Questions on a two-helix binder for an NTF2-family protein

The target is a nuclear transport factor 2 family protein from Rhodobacterales, and the sequence shown may be just one domain of it.

Target sequence: MTAETIARPLTAADKIEIQELISEYSYHEDTGNAAAWGALFTEDGQFCGRNKPPVIGRGNLVAFAERRWRDKPQVHNRAHWVSNILIRATPEGAAAQSYQMSIDRDGADFKIADLTGKEDELRQENGRWRFHLRRVVELNR

Starting binder, a 75-residue minibinder: GKAEQLKSLDDQKSPVEKDLDKLDEIEKATNARAKKGGGPSGKQKAILSAVAEKRKAASALHIKLQKKRAKVAAQ

Predicted starting complex, target first:
Amino acid sequence: MTAETIARPLTAADKIEIQELISEYSYHEDTGNAAAWGALFTEDGQFCGRNKPPVIGRGNLVAFAERRWRDKPQVHNRAHWVSNILIRATPEGAAAQSYQMSIDRDGADFKIADLTGKEDELRQENGRWRFHLRRVVELNR
Amino acid sequence: GKAEQLKSLDDQKSPVEKDLDKLDEIEKATNARAKKGGGPSGKQKAILSAVAEKRKAASALHIKLQKKRAKVAAQ
């Protein structure tokens, strides 16, 4: 048995840090802070949107977030709400799953635009938890 | 050099990204019309199938370029 096959237990501090990482993702996405958003991923990290090819690598992730903020005006009226966060240890670090609700402002109204899940693979890089892979998934209903 | 290689890869990625965006818009519009019609017509199914095939090819190229860019950036 090698170290790669044994999951190291997660501390309470690890779980708090991972929960904050997940919240930071939404804050940076919703405020258009592409550099901070991309920094939440490992250098070789990936984001897989629903039914879309992955975005691979921190440089590409920053560019993707910049393009989305610049080119899609609807994102300026959107907030993401995350809940139902489950975190577990894996041999490579940690994994998480969560629910995410997208809320759009439409004049004086707020509307739920989407309800999805996230499936995350997490790694420590330079002493901090980061997304190695974040995948948008359909909630099965 | 490194900077020239990154710019060359970004220049190659840009048109692929534009193609993927256009395919997404076509799929979205087609699905919306199909939903209003109670499901996709034969013509709409053909459009969706062509979009899927083109997305697969463009996605494979985009992934290849992104991986090359990540390797160059890490040098």

Structures and outcomes alike are computed, not measured: each change is judged by how well a computer model rates the interface it predicts, and whether any design really binds is unknown.

1. Start on helix 1 of the binder, where E17 packs on the target's helix residue R67 and forms a salt bridge with it. Could you be kind and say whether after E17→Q the binder attaches to the target better than before? Prediction: No, about as before. The starting design stays the current lead. Q17 still packs on R67 and swaps the salt bridge for a hydrogen bond. Presumably a neutral polar partner is enough for R67 here.

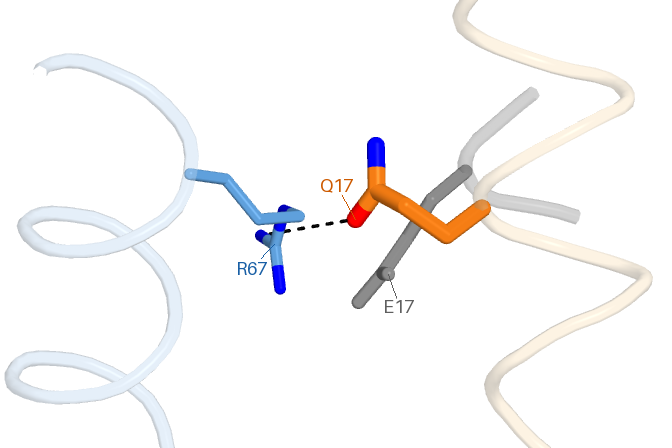
Close-up of E17→Q beside the target's R67, with the old side chain gray, the new one orange and the target blue. In every panel, a dashed line is a polar contact in that particular model; only those that persist from model to model count as bonds in the text.

2. This round makes two changes together. K13, on helix 1, hydrogen-bonds to the target's N60; K67, on helix 2, packs on the target's loop residue I56. Any binding benefit from K13→R with K67→M? Prediction: None. It's a liability, so the current lead stands. The model settles on no reliable placement for either new side chain. R13 keeps the positive charge of K13, so charge alone is unlikely to explain the drop, and the pair cannot be untangled.

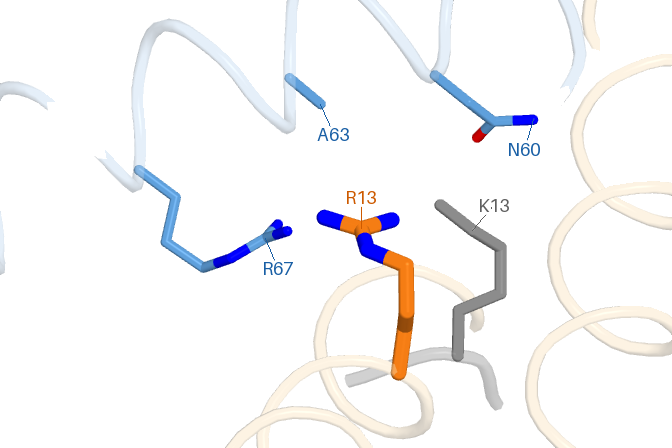
Close-up of K13→R, with the target's N60, A63 and R67.

3. S59 sits on helix 2 and packs on P53, in a loop of the target. What's the effect of S59→A on binding to the target? Prediction: Neutral. The lead does not move. A59 packs on P53 just as the serine does, which suggests that the hydroxyl group adds little at this spot.

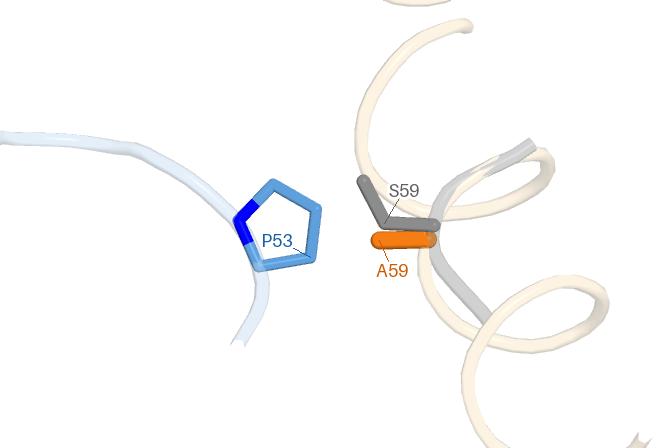
Close-up of S59→A against the target's P53.

4. Two changes again. D21, on helix 1, has no steady contact with the target; I63, on helix 2, packs on the target's P54 and I56. With D21→E and I63→V, is binding to the target tightened or loosened? Prediction: Loosened, by the look of it. The lead is kept. Neither new residue is placed with confidence. Valine is smaller than isoleucine and may fill the space by P54 and I56 less well, but the glutamate could also be to blame.

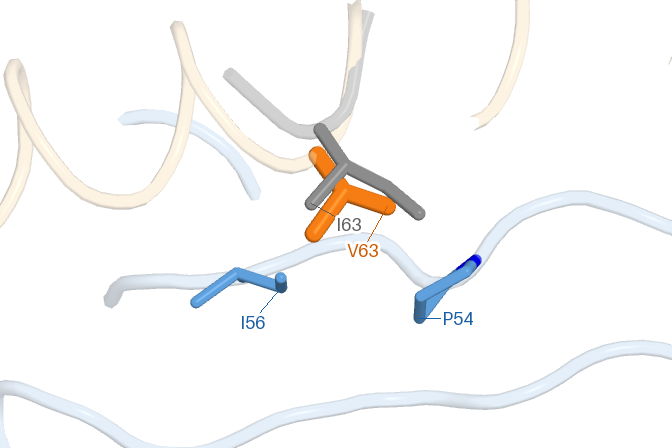
Close-up of I63→V, with the target's P54 and I56.

5. L20, on helix 1, only grazes the target's P53. Predict the consequence of L20→V for target engagement. Prediction: Probably weaker engagement, and the lead holds. This change is alone, so the loss belongs to it. The pose around V20 is uncertain, but a likely reason is size: valine is still greasy, yet shorter than leucine.

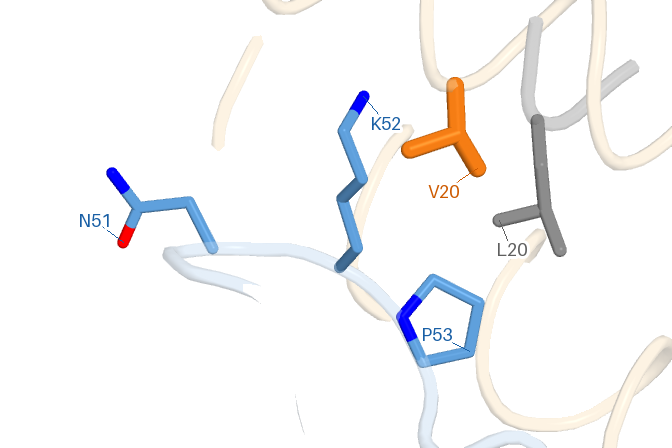
Close-up of L20→V, with the target's N51, K52 and P53.

6. L20 returns, now with a partner. Q66, on helix 2, uses its side chain to hydrogen-bond to the backbone of the target's P54 and I56, packs on V55 and N60, and makes a hydrogen bond to N60 from its own backbone. Claim: the L20→K, Q66→N variant is a better binder than the current lead. Agree or disagree? Prediction: Disagree; it binds far worse. The lead remains. No trustworthy pose emerges for either residue. Asparagine is shorter than glutamine and may not reach the same partners, while K20 brings a positive charge near the target's K52. Either could contribute.

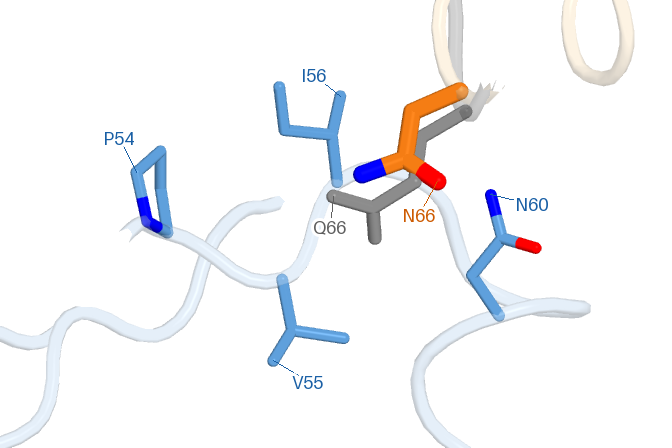
Close-up of Q66→N, laid onto the earlier design's pose, with the target's P54, V55, I56 and N60.

7. P15 lies on helix 1 and has no steady contact with the target. Could you be kind and say whether after P15→V the binder attaches to the target better than before? Prediction: Yes, it attaches better. This variant becomes the current lead. V15 does not touch the target steadily either. The gains appear at its neighbors: D10 forms a salt bridge with R67, K13 packs on R67, and L20 packs on K52. The benefit therefore looks indirect, though the contacts do not say how it arises.

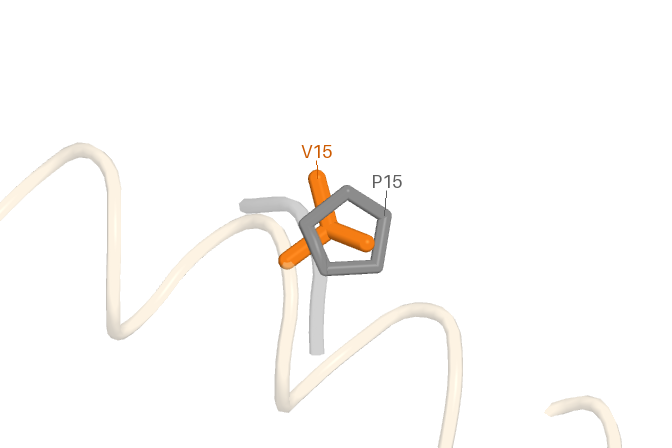
Close-up of P15→V, with the old binder laid onto the new pose and no target residue near enough to be drawn.

8. Two changes on helix 2. R55 packs on the target's loop residue N51, and Q66 holds the hydrogen bonds and packing already described. Any binding benefit from R55→L with Q66→F? Prediction: None. It's a serious liability, and the lead stays. Both new side chains lack a dependable pose. Phenylalanine is large and cannot replace the side-chain hydrogen bonds of Q66, a plausible cause, but the loss of R55 may matter too.

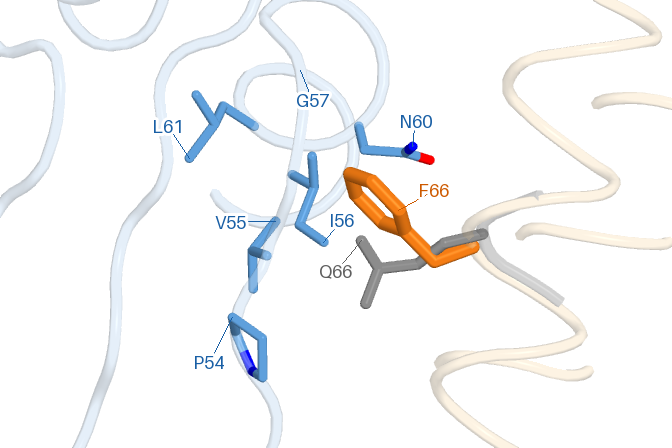
Close-up of Q66→F, laid onto the earlier design's pose, with the target's P54, V55, I56, G57, N60 and L61.

9. Back to E17, which in the current lead packs on the target's F64 and keeps its salt bridge with R67. What's the effect of E17→R on binding to the target? Prediction: Negative, and strongly so. The change is dropped. R17 has no confident position. The probable reason is charge: an arginine here would face the target's arginine, whereas the neutral glutamine of the first round was tolerated.

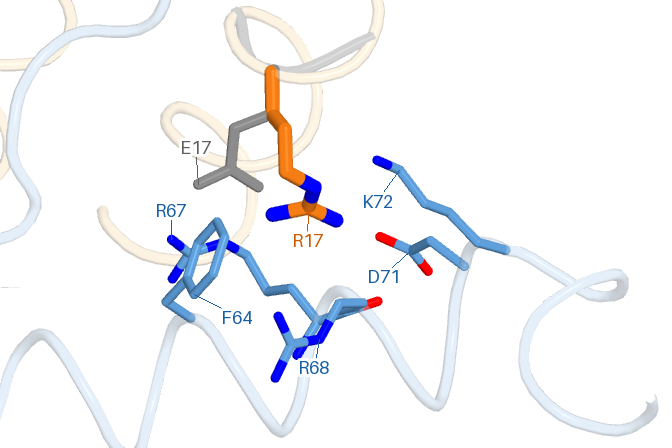
Close-up of E17→R, laid onto the earlier design's pose, with the target's F64, R67, R68, D71 and K72.

10. H62, on helix 2, packs on the target's P53. With H62→N, is binding to the target tightened or loosened? Prediction: Tightened, by the look of it. The variant takes over as the current lead. N62 also packs on P53. Elsewhere, K13 loses its hydrogen bond to N60, I63 loses its packing on P54, and R69 comes near the like-charged R67. None of that explains a gain, so the reason stays open.

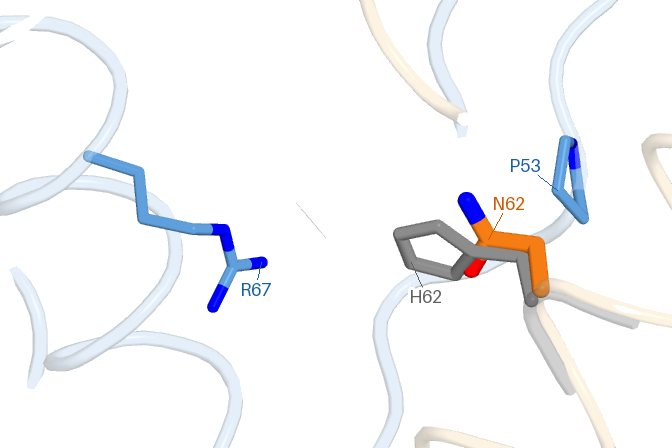
Close-up of H62→N, with the target's P53 and R67.

11. Two more changes on helix 2. Q66 still hydrogen-bonds to the backbone of P54 and I56 and packs on V55 and N60; R69 packs on the target's A63, with its charge uncomfortably near R67. Predict the consequence of Q66→M with R69→L for target engagement. Prediction: Probably much weaker engagement. The lead is unchanged. Neither replacement is placed reliably. Methionine is similar in length to glutamine but cannot offer its hydrogen bonds, which may be part of the cost. R69→L removes a like-charge clash, yet that does not rescue the pair.

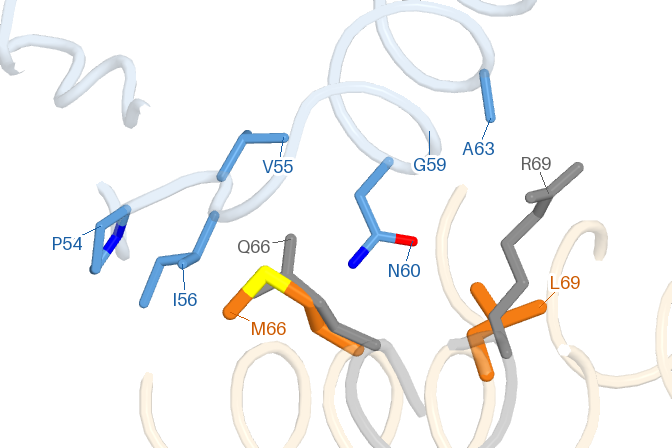
Close-up of Q66→M and R69→L, with the target's P54, V55, I56, G59, N60 and A63.

12. One change on each helix: E17, with its packing on F64 and salt bridge to R67, and Q66, with its contacts as before. Claim: the E17→Y, Q66→A variant is a better binder than the current lead. Agree or disagree? Prediction: Disagree; it binds far worse, and the lead stays put. The model is unsure of both side chains. Tyrosine has no negative charge for R67, and alanine is too small to replace the glutamine's hydrogen bonds. The two losses cannot be weighed separately.

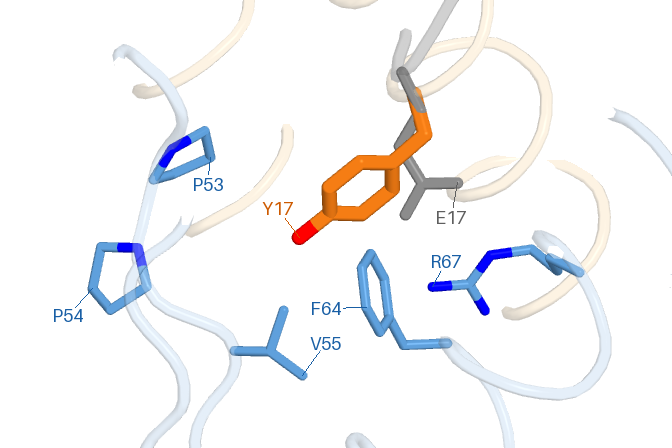
Close-up of E17→Y, with the target's P53, P54, V55, F64 and R67.

13. A70, near the end of helix 2, makes only slight contact with the target's N60. Could you be kind and say whether after A70→N the binder attaches to the target better than before? Prediction: No, it attaches far less well. The alanine is kept. N70 has no clear pose, and so small a contact in the lead does not account for so large a loss.

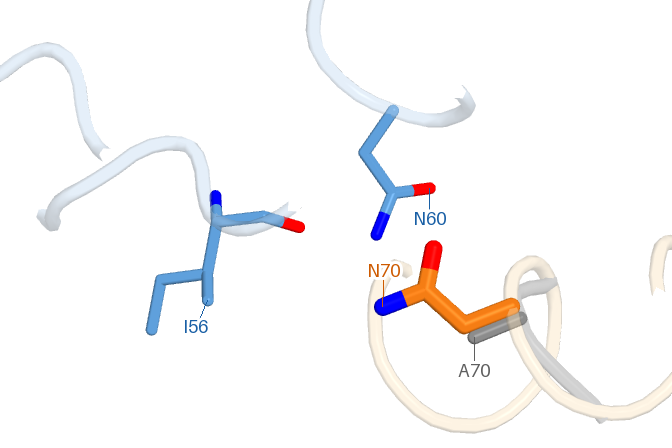
Close-up of A70→N, laid onto the earlier design's pose, with the target's I56 and N60.

14. Two acids on helix 1. D11 lightly touches the target's R70, and D21 now forms salt bridges with K52 and K72. Any binding benefit from D11→N with D21→L? Prediction: None. It's a heavy liability, and the lead survives. Neither new side chain is positioned with confidence. Both changes remove negative charge facing a positive stretch of the target, which probably hurts, though how the blame divides is unknown.

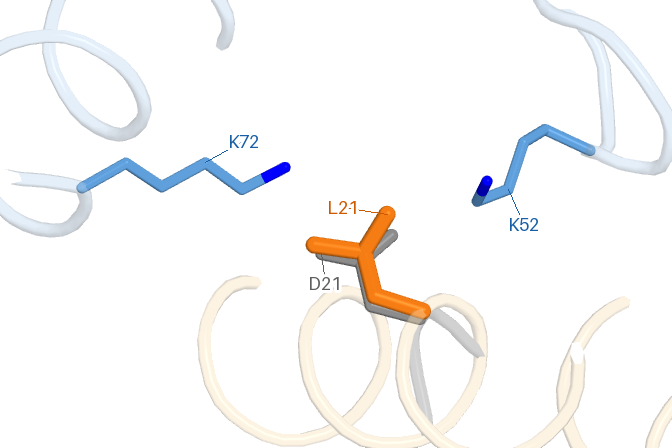
Close-up of D21→L, laid onto the earlier design's pose, with the target's K52 and K72.

15. Both changes here keep the charge. E17 packs on F64 and pairs with R67; R69 packs on A63, near R67. What's the effect of E17→D with R69→K on binding to the target? Prediction: Negative, by a wide margin. The lead is retained. D17 still packs on R67 and keeps the salt bridge, while K69 only grazes N60. I63 regains P54, but D10 loses its salt bridge with R67, K13 its packing there, and S14 its hydrogen bond to D71. Right charge, then, but shorter or differently shaped side chains may not hold the same arrangement.

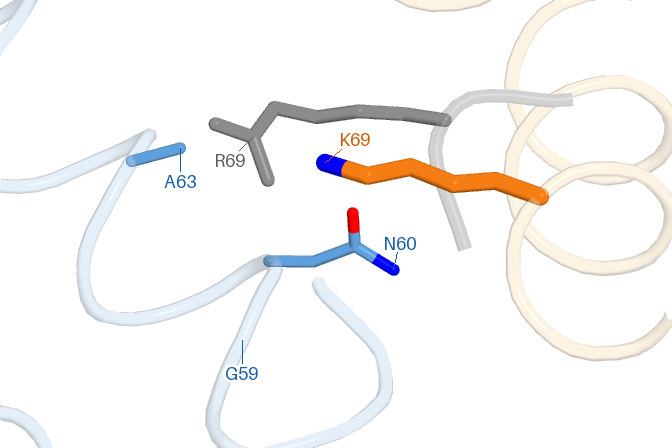
Close-up of R69→K, with the target's G59, N60 and A63.

16. K13, on helix 1, packs on R67 although both are positively charged; K71, on helix 2, has no steady contact. With K13→L and K71→A, is binding to the target tightened or loosened? Prediction: Tightened, by the look of it, and by a lot. This variant is the new current lead. L13 still packs on R67, A71 touches nothing steadily, and I63 packs on P54 again. Removing the like charge beside R67 is a likely reason, though K71→A came along and may share the credit.

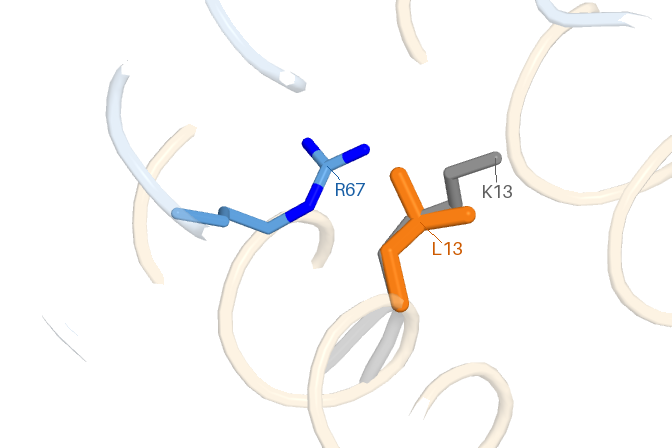
Close-up of K13→L, with the target's R67.

17. A70 again, still in slight contact with N60. Predict the consequence of A70→R for target engagement. Prediction: Probably no change in engagement. The lead stays. R70 lightly touches I56, G57 and N60, while Q66 loses its packing on N60 and R69 its packing on A63. Gains and losses may cancel. Since a large, charged residue is tolerated, size or polarity alone does not explain the poor showing of asparagine here.

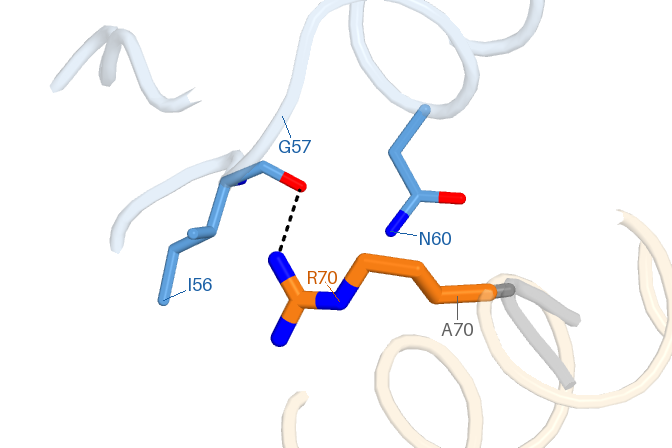
Close-up of A70→R, with the target's I56, G57 and N60.

18. N62, on helix 2, packs on P53. Claim: the N62→A variant is a better binder than the current lead. Agree or disagree? Prediction: Disagree; it's about equal. The asparagine stays. A62 touches P53 only lightly, and I63 gives up its packing on P54, yet the predicted outcome hardly shifts. The polar group of N62 is probably not essential.

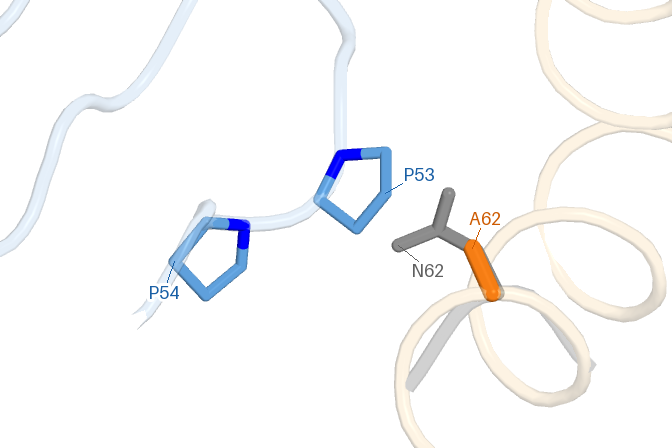
Close-up of N62→A, with the target's P53 and P54.

The overall best is therefore the lead from round 16, which carries P15→V, H62→N, K13→L and K71→A. It is predicted to bind far better than the starting design.

Final binder: GKAEQLKSLDDQLSVVEKDLDKLDEIEKATNARAKKGGGPSGKQKAILSAVAEKRKAASALNIKLQKKRAAVAAQ

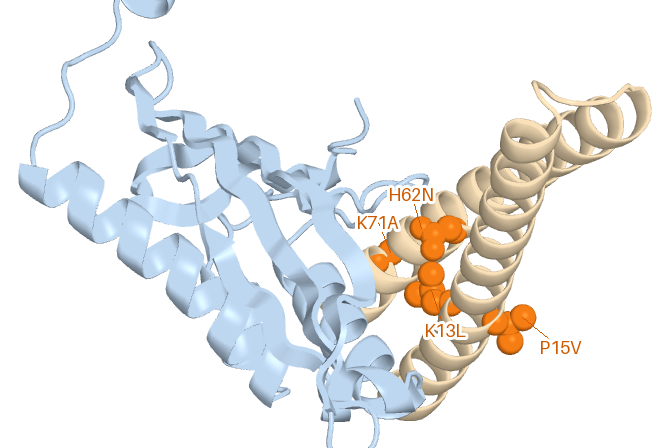
The whole final complex, with the target pale blue, the binder pale orange, and the side chains that differ from the start shown as orange spheres.

So what does this target want from a binder, as far as the predictions go? They favor helix 1 as the side that answers positive charge. In the final model D10 and E17 form salt bridges with the target's R67, and D21 does so with K52 and K72. At 17 a glutamine does about as well in the starting design, but an arginine is strongly disfavored; tyrosine and aspartate fare badly too, though only alongside other changes. Keeping an acid at 21 looks prudent, though it was never tested alone. Position 13 seems to suit a greasy side chain that packs on R67 without repelling it, with the caution that K13→L arrived with K71→A. Position 20 favors leucine, which packs on K52 and P53; even valine is predicted to cost something.

Helix 2 covers the loop around P53 to I56. Positions 59 and 62 pack on P53 and are forgiving: alanine serves about as well as serine at 59 or asparagine at 62. I63 packs on P53 and P54, and a large greasy residue is the cautious choice there. Q66 looks like the key polar residue, hydrogen-bonding to the backbone of P54 and I56. Asparagine, phenylalanine, methionine and alanine all accompany large predicted losses, but always with a second change, so the case is strong rather than proven. R55 and R69 are best left alone for the same reason, and A70 accepts arginine but not asparagine.

Above all, the predictions advise against adding positive charge opposite R67, and against giving up Q66 or the acids of helix 1 without testing each change on its own.